Sequence changes in a minibinder against the phosphocarrier protein HPr

The target is the phosphocarrier protein HPr from Eubacteriales, and the binder is a 68-residue minibinder.

Target sequence: MISRTVTVNNNYGLHARPATFFIQKANSYKSSIWVDKDERRVNAKSLLGVLSLGIEKGMEITLIADGEDESVALDGLAALIETGFNE

Starting binder sequence: SLAAREARREARRLFVLAQAAELAELPELSPRIRRRLRRLARDARRGDPGFDPNRGREFLIEVVEELQ

Computed backbone of the complex, before any changes:
Amino acid sequence: MISRTVTVNNNYGLHARPATFFIQKANSYKSSIWVDKDERRVNAKSLLGVLSLGIEKGMEITLIADGEDESVALDGLAALIETGFNE
Amino acid sequence: SLAAREARREARRLFVLAQAAELAELPELSPRIRRRLRRLARDARRGDPGFDPNRGREFLIEVVEELQ
């Protein structure tokens, strides 16, 4: 189990479209993955879960992964956030 | 590679299935949107060659935008 804190800097935060691409990417990994914000932790593979956090530009979130591909998962998700959510 | 592309398409189909099924249970949805989500989940579950997971994802985005 590993964790990594990232800042969401895209203009729209994790709203509908960015959130959907985020959880789509999360779903491609075998690890269990969570997003933690302000003591609230949700399943990163659930669209409704991630949207419930209300993540906006400038906010910090913590990604948590536990599984065989946990390092690859966090690297991939952090990169997606850092590149501003391609397609 | 062709195998990697096929795996990504399969993963996307399963993602659409899971999210459409979850959204379809929201009590605030109109009956029309709920029916479309259930149809999307059924089509994704069946996985016919003509199923387009990208179009499914775009519909999920539209539904979520209406909820926000």

Every structure and every outcome described here was computed, with the effect of each sequence change inferred from how a structure prediction model judged the interface, and nothing was measured.

The first variant, Q19K/L26V/E58D, was compared with the starting design, and its predicted affinity was lower. In the starting design, Gln19 on helix 1 touched the target's Ile23, and its side chain hydrogen-bonded to the backbone of the target's Lys45 and Leu47. Leu26, in the loop after that helix, rested on the target's Leu48, and Glu58 on helix 3 formed a salt bridge with the target's Arg17. The variant's pose was too uncertain to show what replaced these contacts. One possible reason for the loss is that Asp is shorter than Glu and may reach Arg17 less well. The starting design remained the incumbent.

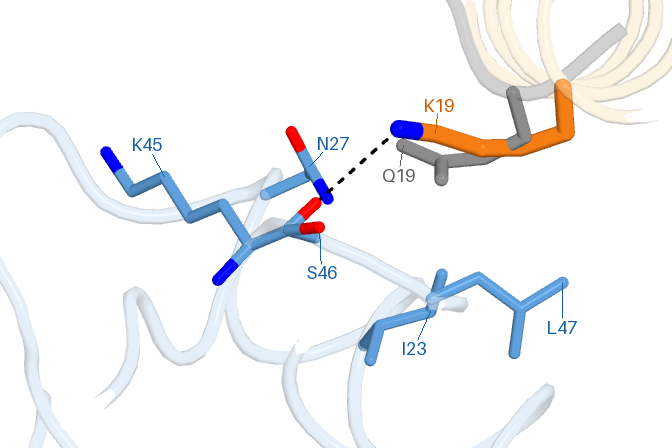
Mutation Q19K, with the old side chain in gray, the new one in orange and the target's Ile23, Asn27, Lys45, Ser46 and Leu47 in blue. Throughout, dashed lines are the polar contacts of just the one model drawn; the text follows the consensus of the predictions, so the two can differ.

The next variant was E28D/R57F/F59L, and it was predicted to bind much more tightly. On helix 3, Arg57 had lain against the target's Thr20 and Phe21 and hydrogen-bonded to its Gln24. Phe57 touched all three residues without that bond, while the binder's Arg12, on helix 1, gained a hydrogen bond to Gln24. Leu60 also came to touch the target's Leu47, and Gln19 lost its contact with Ile23. Residues 28 (loop) and 59 (helix 3) had no steady target contact before or after. The aromatic ring of Phe57 probably suits a surface that includes Phe21, though the three mutations were not separated. All three were carried forward in the new incumbent.

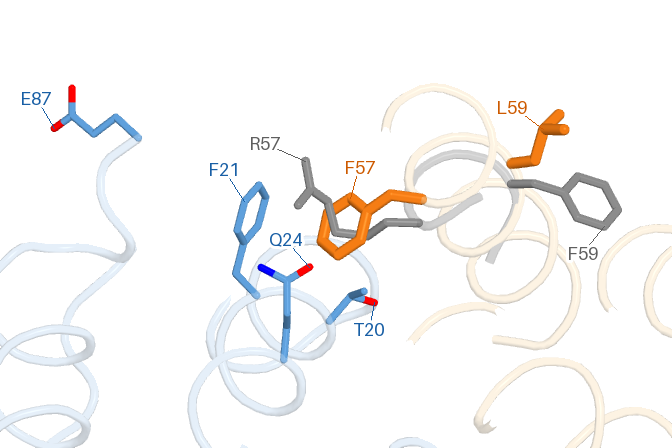
Mutations R57F and F59L, with the target's Thr20, Phe21, Gln24 and Glu87.

Variant L23Y/L26I/I61M followed, and its predicted effect was strongly negative. In the incumbent, Leu23 on helix 1 and Leu26 in the loop both rested on the target's Leu48, while Ile61 on helix 3 lay against the target's Arg17 and Thr20. The model did not place the variant reliably, so its own contacts cannot be read. Tyr is larger and more polar than Leu, which may have suited the Leu48 surface poorly, but the three mutations share the result. The incumbent was unchanged.

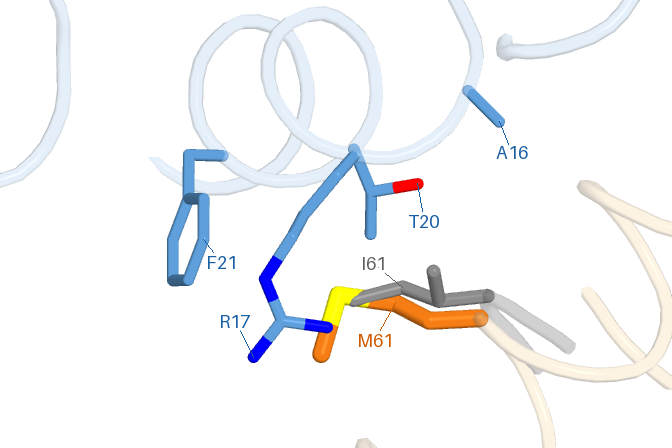
Mutation I61M, with the target's Ala16, Arg17, Thr20 and Phe21.

With L26M/F57I/E58L, predicted affinity was again compared with the incumbent's, and it was lower. Met26 kept the loop's contact with the target's Leu48. On helix 3, Ile57 had only marginal contact with Thr20 and Gln24 and none with Phe21, and Leu58 had no steady contact where Glu58 had paired with Arg17. On helix 1, Gln19 regained Ile23, but Arg12 lost its hydrogen bond to Gln24. Part of the loss may come from position 58, since an uncharged Leu cannot form a salt bridge with Arg17. None of these mutations was kept.

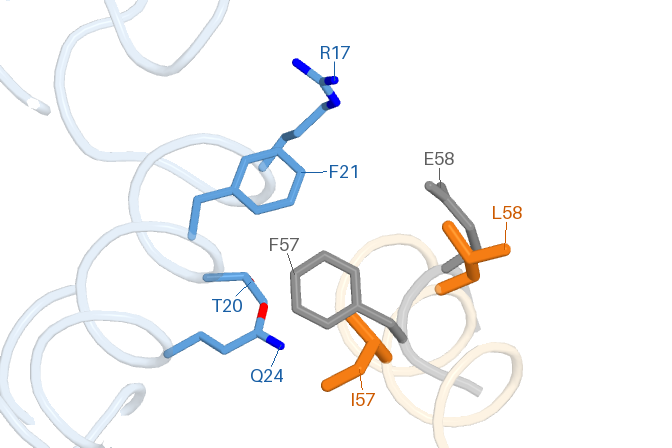
Mutations F57I and E58L, with the target's Arg17, Thr20, Phe21 and Gln24.

Variant E58W/I61Y/E65I changed three helix 3 residues, and it was predicted to bind far more weakly. Glu58 had held the salt bridge with the target's Arg17, Ile61 had touched Arg17 and Thr20, and Glu65 had lain against Ala16. No trustworthy placement was obtained for the new side chains. Tyr is bulkier and more polar than Ile, so it may have been a poor substitute at position 61, although the variant cannot show which mutation mattered most. The incumbent stayed in place.

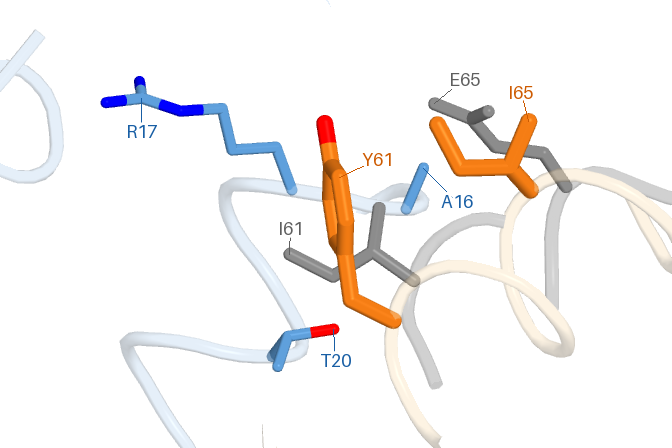
Mutations I61Y and E65I, with the target's Ala16, Arg17 and Thr20.

In the variant L26S/F57Y/E58D, the predicted effect was strongly negative. Ser26 in the loop kept only a trace of the contact with Leu48. Tyr57 on helix 3 still met the target's Thr20 and Gln24 but no longer Phe21, and Asp58 had no steady contact with Arg17. Gln19 regained its contact with Ile23. The hydroxyl that distinguishes Tyr from Phe may be unwelcome beside the nonpolar Phe21, but the lost salt bridge is an equally open explanation. The incumbent did not change.

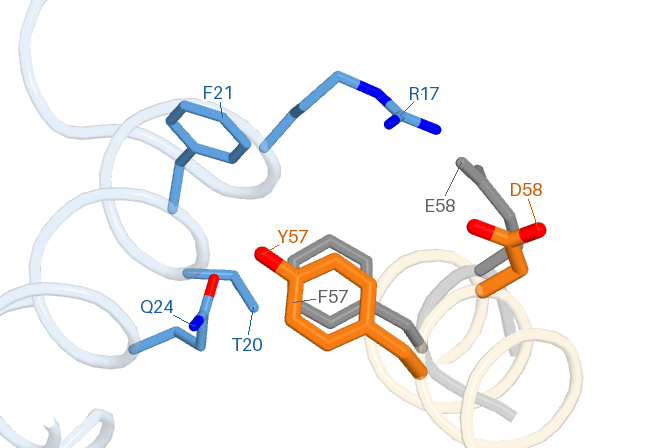
Mutations F57Y and E58D, with the target's Arg17, Thr20, Phe21 and Gln24.

Variant L23S/L26D/F57L was predicted to have much weaker binding than the incumbent. Ser23 on helix 1 and Asp26 in the loop both still touched the target's Leu48. Leu57 on helix 3 kept Phe21 but lost Thr20 and Gln24, and the hydrogen bond from the binder's Glu22 to the target's Ser46 disappeared. Leu is nonpolar like Phe but lacks the flat aromatic ring, which may be why it covered less of this surface. The three effects cannot be separated, and the incumbent was retained.

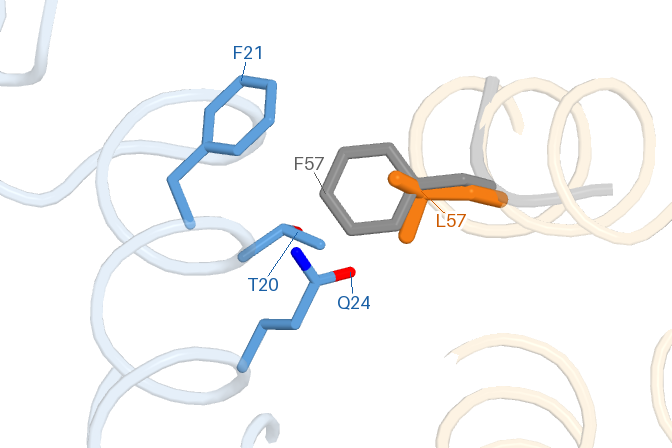
Mutation F57L, with the target's Thr20, Phe21 and Gln24.

Next came R12K/E22P/L26F, which was predicted to weaken binding greatly. On helix 1, Lys12 made only slight contact with Gln24, where Arg12 had hydrogen-bonded. Pro22 had no steady contact, so Glu22's hydrogen bond to Ser46 was gone. Phe26 in the loop still lay on Leu48. Pro is generally a poor fit within a helix and its side chain cannot hydrogen-bond, so E22P is a plausible contributor, though not an isolated one. The incumbent was kept.

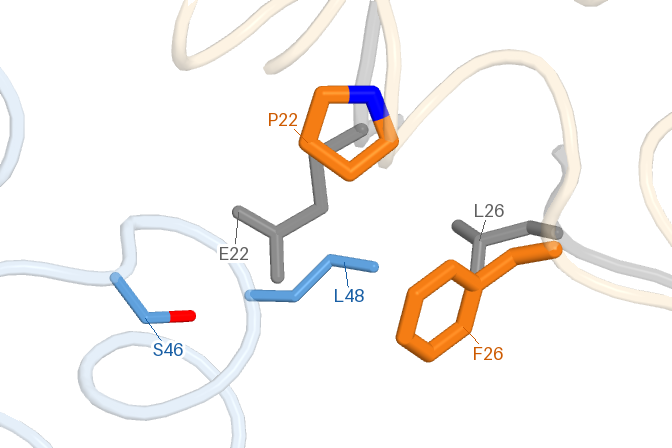
Mutations L26F and E22P, with the target's Ser46 and Leu48.

Variant L17A/F51Y was predicted to bind more tightly. Position 17 lies on helix 1 and position 51 in a loop, and neither residue had steady contact with the target before or after the change. The contacts therefore do not explain the gain, and the pair was not split to show which mutation was responsible. Both were carried forward into a new incumbent.

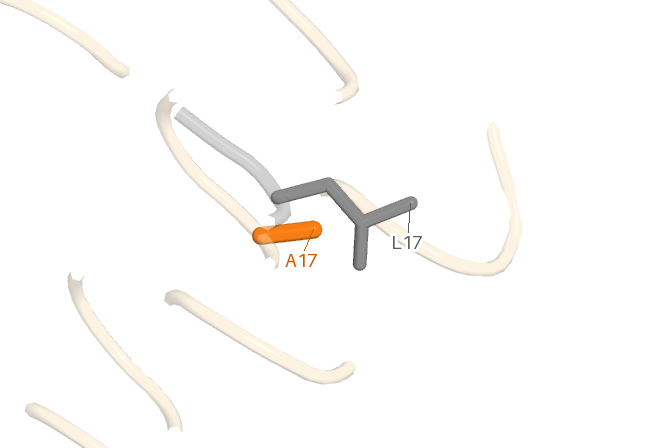
Mutation L17A, at a position with no target residue close enough to be drawn.

For Q19E/L60K, the predicted effect was strongly negative. Gln19 on helix 1 had touched the target's Leu47 and used its side chain to hydrogen-bond to the backbone of Lys45 and Leu47. Leu60 on helix 3 had also touched Leu47. The variant was not positioned with confidence. Lys60 would bring a positive charge to a place where one nonpolar side chain had met another, which is a likely handicap, but Q19E changed at the same time. The incumbent stood.

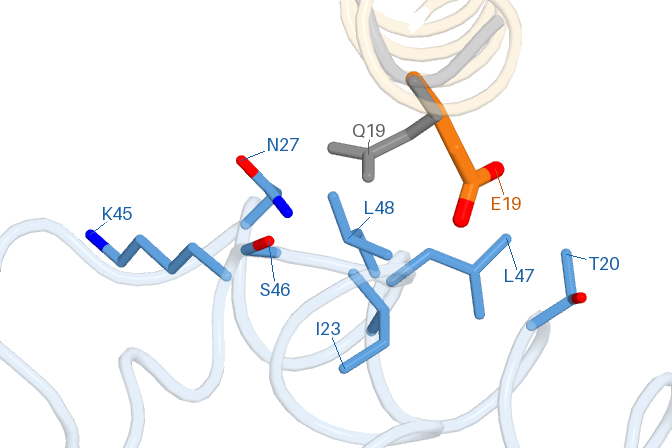
Mutation Q19E laid onto the earlier design's pose, with the target's Thr20, Ile23, Asn27, Lys45, Ser46, Leu47 and Leu48.

Variant E22Q/L23I altered two neighbors on helix 1, and its predicted affinity was lower. Gln22 preserved the hydrogen bond to the target's Ser46 but lost the contact Glu22 had made with Leu48. Ile23 still rested on Leu48, as Leu23 had. So small a change in contacts does not clearly account for the result. Neither mutation was adopted.

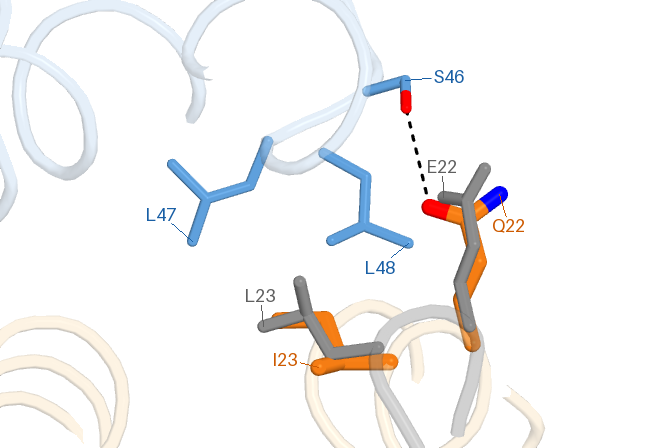
Mutations E22Q and L23I, with the target's Ser46, Leu47 and Leu48.

The variant F15H/E22S/E58Q was predicted to bind far more weakly. Phe15, on helix 1, had lain across the target's Thr20, Ile23, Gln24 and Asn27. Glu22 had bonded to Ser46 and touched Leu48, and Glu58 on helix 3 had paired with Arg17. No dependable pose emerged for the replacements. His is more polar than Phe and may suit the nonpolar Ile23 less well, though the other two mutations may have contributed. The incumbent was unaltered.

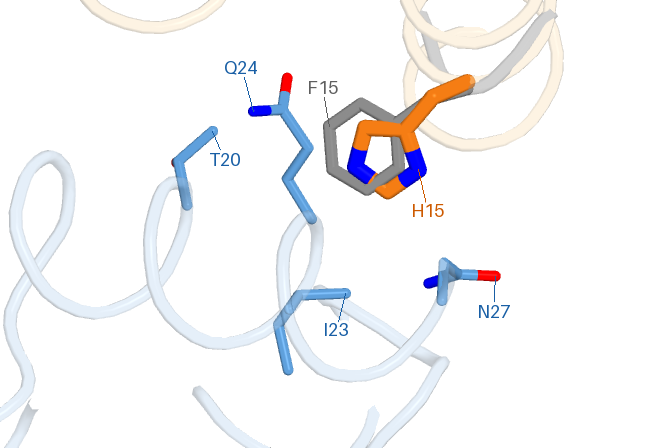
Mutation F15H laid onto the earlier design's pose, with the target's Thr20, Ile23, Gln24 and Asn27.

With F57V/L60R/I61V, all on helix 3, binding was predicted to be much weaker. Phe57 had covered Thr20, Phe21 and Gln24, Leu60 had met Leu47, and Ile61 had touched Arg17 and Thr20. The predicted placement of the variant was too unsure to interpret. Arg60 would set a charged group against the nonpolar Leu47, a probable cost, but the two Val mutations were present as well. The incumbent was retained.

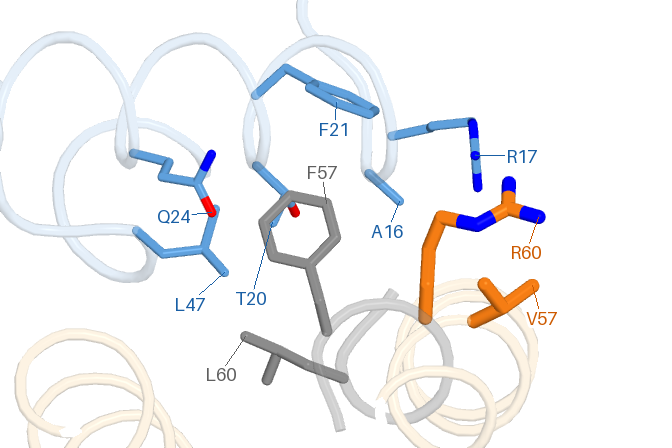
Mutations L60R and F57V laid onto the earlier design's pose, with the target's Ala16, Arg17, Thr20, Phe21, Gln24 and Leu47.

Variant R12K/F15L/Q68R had a predicted affinity about equal to the incumbent's. On helix 1, Lys12 had only slight contact with Gln24, and Leu15 kept Ile23, Gln24 and Asn27 but lost Thr20. In the C-terminal loop, Gln68 had touched His15 and Ala16 and bonded to the backbone of Ala16, whereas Arg68 hydrogen-bonded to His15. Gln19 gained Ile23, while Phe57, Leu60 and Glu65 lost contacts with Phe21, Leu47 and Ala16. Leu15 is still nonpolar, which may have helped limit the damage. With no gain, the incumbent was kept.

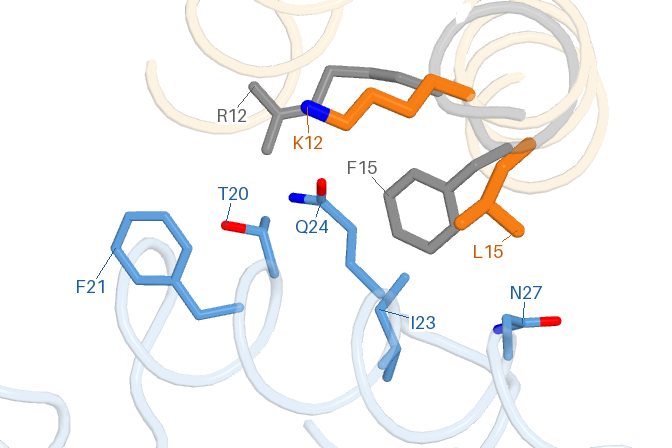
Mutations F15L and R12K, with the target's Thr20, Phe21, Ile23, Gln24 and Asn27.

Variant E22K/L26D/L60F was likewise level with the incumbent in predicted affinity. Lys22 on helix 1 had no steady contact, and Asp26 in the loop had little with Leu48. Phe60 on helix 3 touched both Thr20 and Leu47. Gln19 gained Ile23 and Val64 gained Leu47, but Arg12's bond to Gln24, Phe15's contact with Asn27 and Gln19's bond to the Lys45 backbone were lost. Phe60 stayed nonpolar, and its extra contact may have offset some losses. The incumbent did not change.

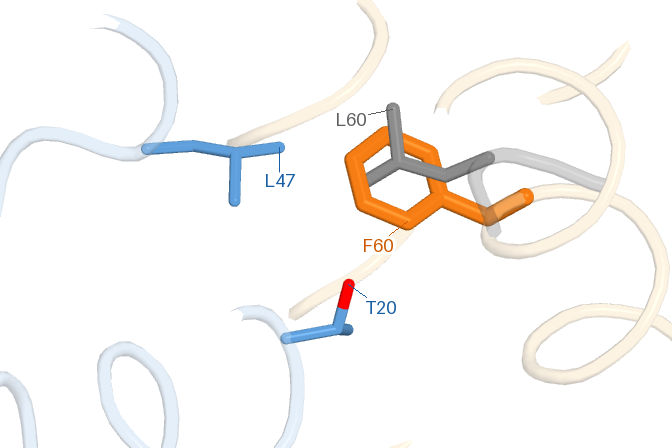
Mutation L60F, with the target's Thr20 and Leu47.

For F15L/F57V/I61D, the predicted effect was strongly negative. Leu15 on helix 1 kept Ile23, Gln24 and Asn27. On helix 3, Val57 retained only Gln24, and Asp61 touched and hydrogen-bonded to Thr20 but left Arg17. Gln19 gained Ile23, while Glu58 lost its salt bridge with Arg17, and Glu65 and Gln68 lost contact with Ala16. Val is much smaller than Phe and not aromatic, which may explain the reduced contact at position 57. The share of each mutation is unknown, and none was kept.

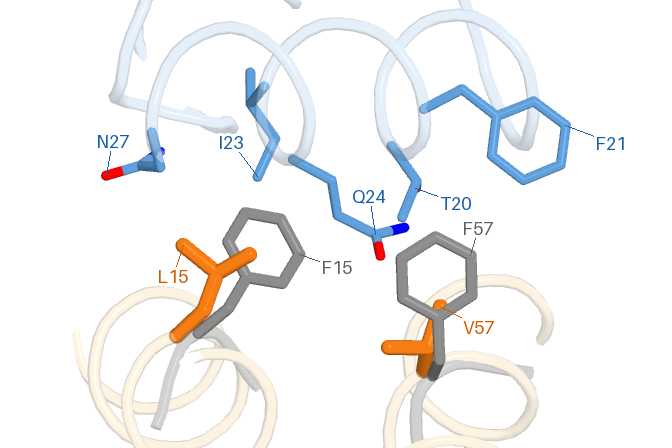
Mutations F15L and F57V, with the target's Thr20, Phe21, Ile23, Gln24 and Asn27.

Variant R12L/I61W was predicted to bind much more weakly. Leu12 on helix 1 touched Gln24 but could not hydrogen-bond to it as Arg12 had. Trp61 on helix 3 kept Ile61's contacts with Arg17 and Thr20, yet the nearby salt bridge between the binder's Glu58 and Arg17 was lost. The much greater bulk of Trp may have disturbed that pairing, although R12L cannot be excluded as a cause. The incumbent remained.

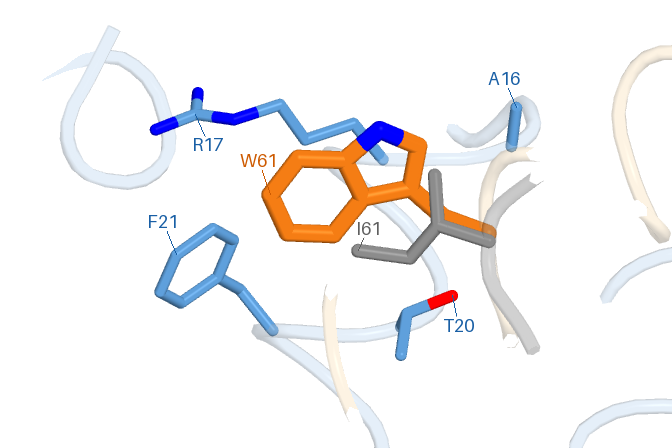
Mutation I61W, with the target's Ala16, Arg17, Thr20 and Phe21.

In Q19E/E22K/L26N, predicted affinity was higher. On helix 1, Glu19 gave up the bonds to the Lys45 and Leu47 backbone and touched Ile23 instead. Lys22 exchanged Glu22's bond to Ser46 for a side-chain hydrogen bond to the backbone of Lys45. Asn26 in the loop had little contact with Leu48. Val64 gained Leu47 but lost Leu51, Phe15 lost Asn27, and Leu60 lost Leu47. With more contacts lost than gained, the list does not explain the improvement. All three mutations were carried forward together.

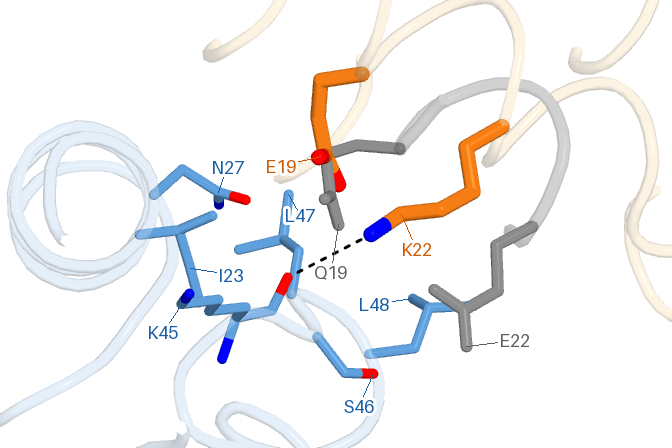
Mutations Q19E and E22K, with the target's Ile23, Asn27, Lys45, Ser46, Leu47 and Leu48.

Variant F15L/I61K/V64I was compared with this newer incumbent, and it was predicted to bind far more weakly. Phe15 on helix 1 had touched Ile23 and Gln24. On helix 3, Ile61 had met Arg17 and Thr20, and Val64 had met Ala16 and Leu47. The variant's pose was not reliable enough to show the new contacts. Lys61 would put a positive charge near the target's positively charged Arg17, and repulsion there is a reasonable suspicion. The incumbent was kept.

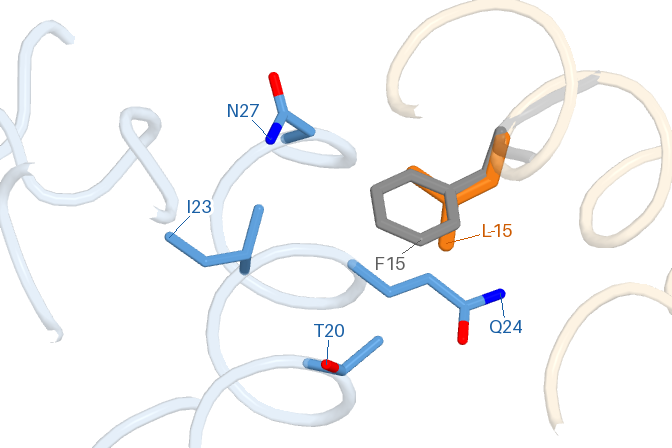
Mutation F15L laid onto the earlier design's pose, with the target's Thr20, Ile23, Gln24 and Asn27.

The best design overall was therefore the one that joined Q19E/E22K/L26N to the earlier E28D/R57F/F59L and L17A/F51Y. It was predicted to bind far more tightly than the starting design.

Final binder sequence: SLAAREARREARRLFVAAEAAKLAENPDLSPRIRRRLRRLARDARRGDPGYDPNRGFELLIEVVEELQ

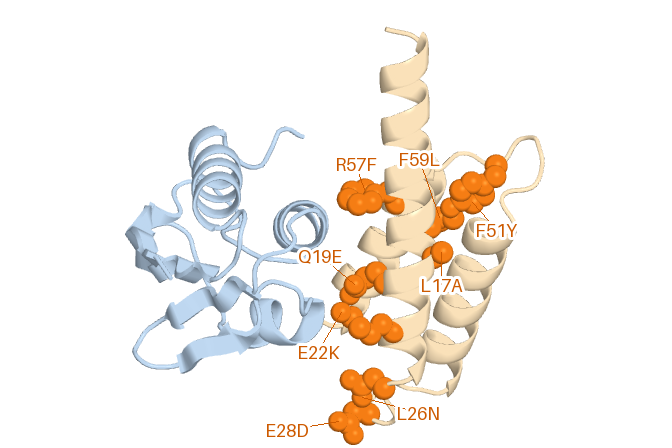
The whole final complex, with the target in pale blue, the binder in pale orange and the side chains that differ from the start as orange spheres.

Taken together, the predictions favor a binder that covers this face of HPr with a few nonpolar side chains and a few well-placed polar ones. Position 57 appears to want Phe, against Thr20, Phe21 and Gln24: the change from Arg came with a large gain, and every variant with Tyr, Leu, Ile or Val there was weaker. Position 61 appears to want Ile, against Arg17 and Thr20, since all variants with Met, Tyr, Val, Asp, Trp or Lys fell far behind. Position 58 is best left as Glu, opposite the positive charge of Arg17, because Asp, Leu, Trp and Gln all appeared in weaker variants. These replacements always came with other mutations, so the lessons are strong hints, not proofs.

Elsewhere, the evidence is looser. Position 60 seems to need a nonpolar side chain: Phe was tolerated, while variants with Lys or Arg did badly. Phe is the safe choice at position 15, where Leu had mixed results and His appeared in a much weaker variant. Leu is likewise safest at position 23, and Arg12 is worth keeping for its bond to Gln24, although one variant with Lys12 held level. Position 22 accepted Lys in a level variant and an improved one, but Pro, Ser and Gln accompanied losses. Glu19 appeared in both a better and a much worse variant, so its value depends on its companions or remains unresolved. Position 26 does not seem to need a nonpolar contact with Leu48, since Asn was part of an improvement. The main things to avoid are charge at positions 60 and 61, loss of the aromatic ring at 57, and loss of the negative charge at 58.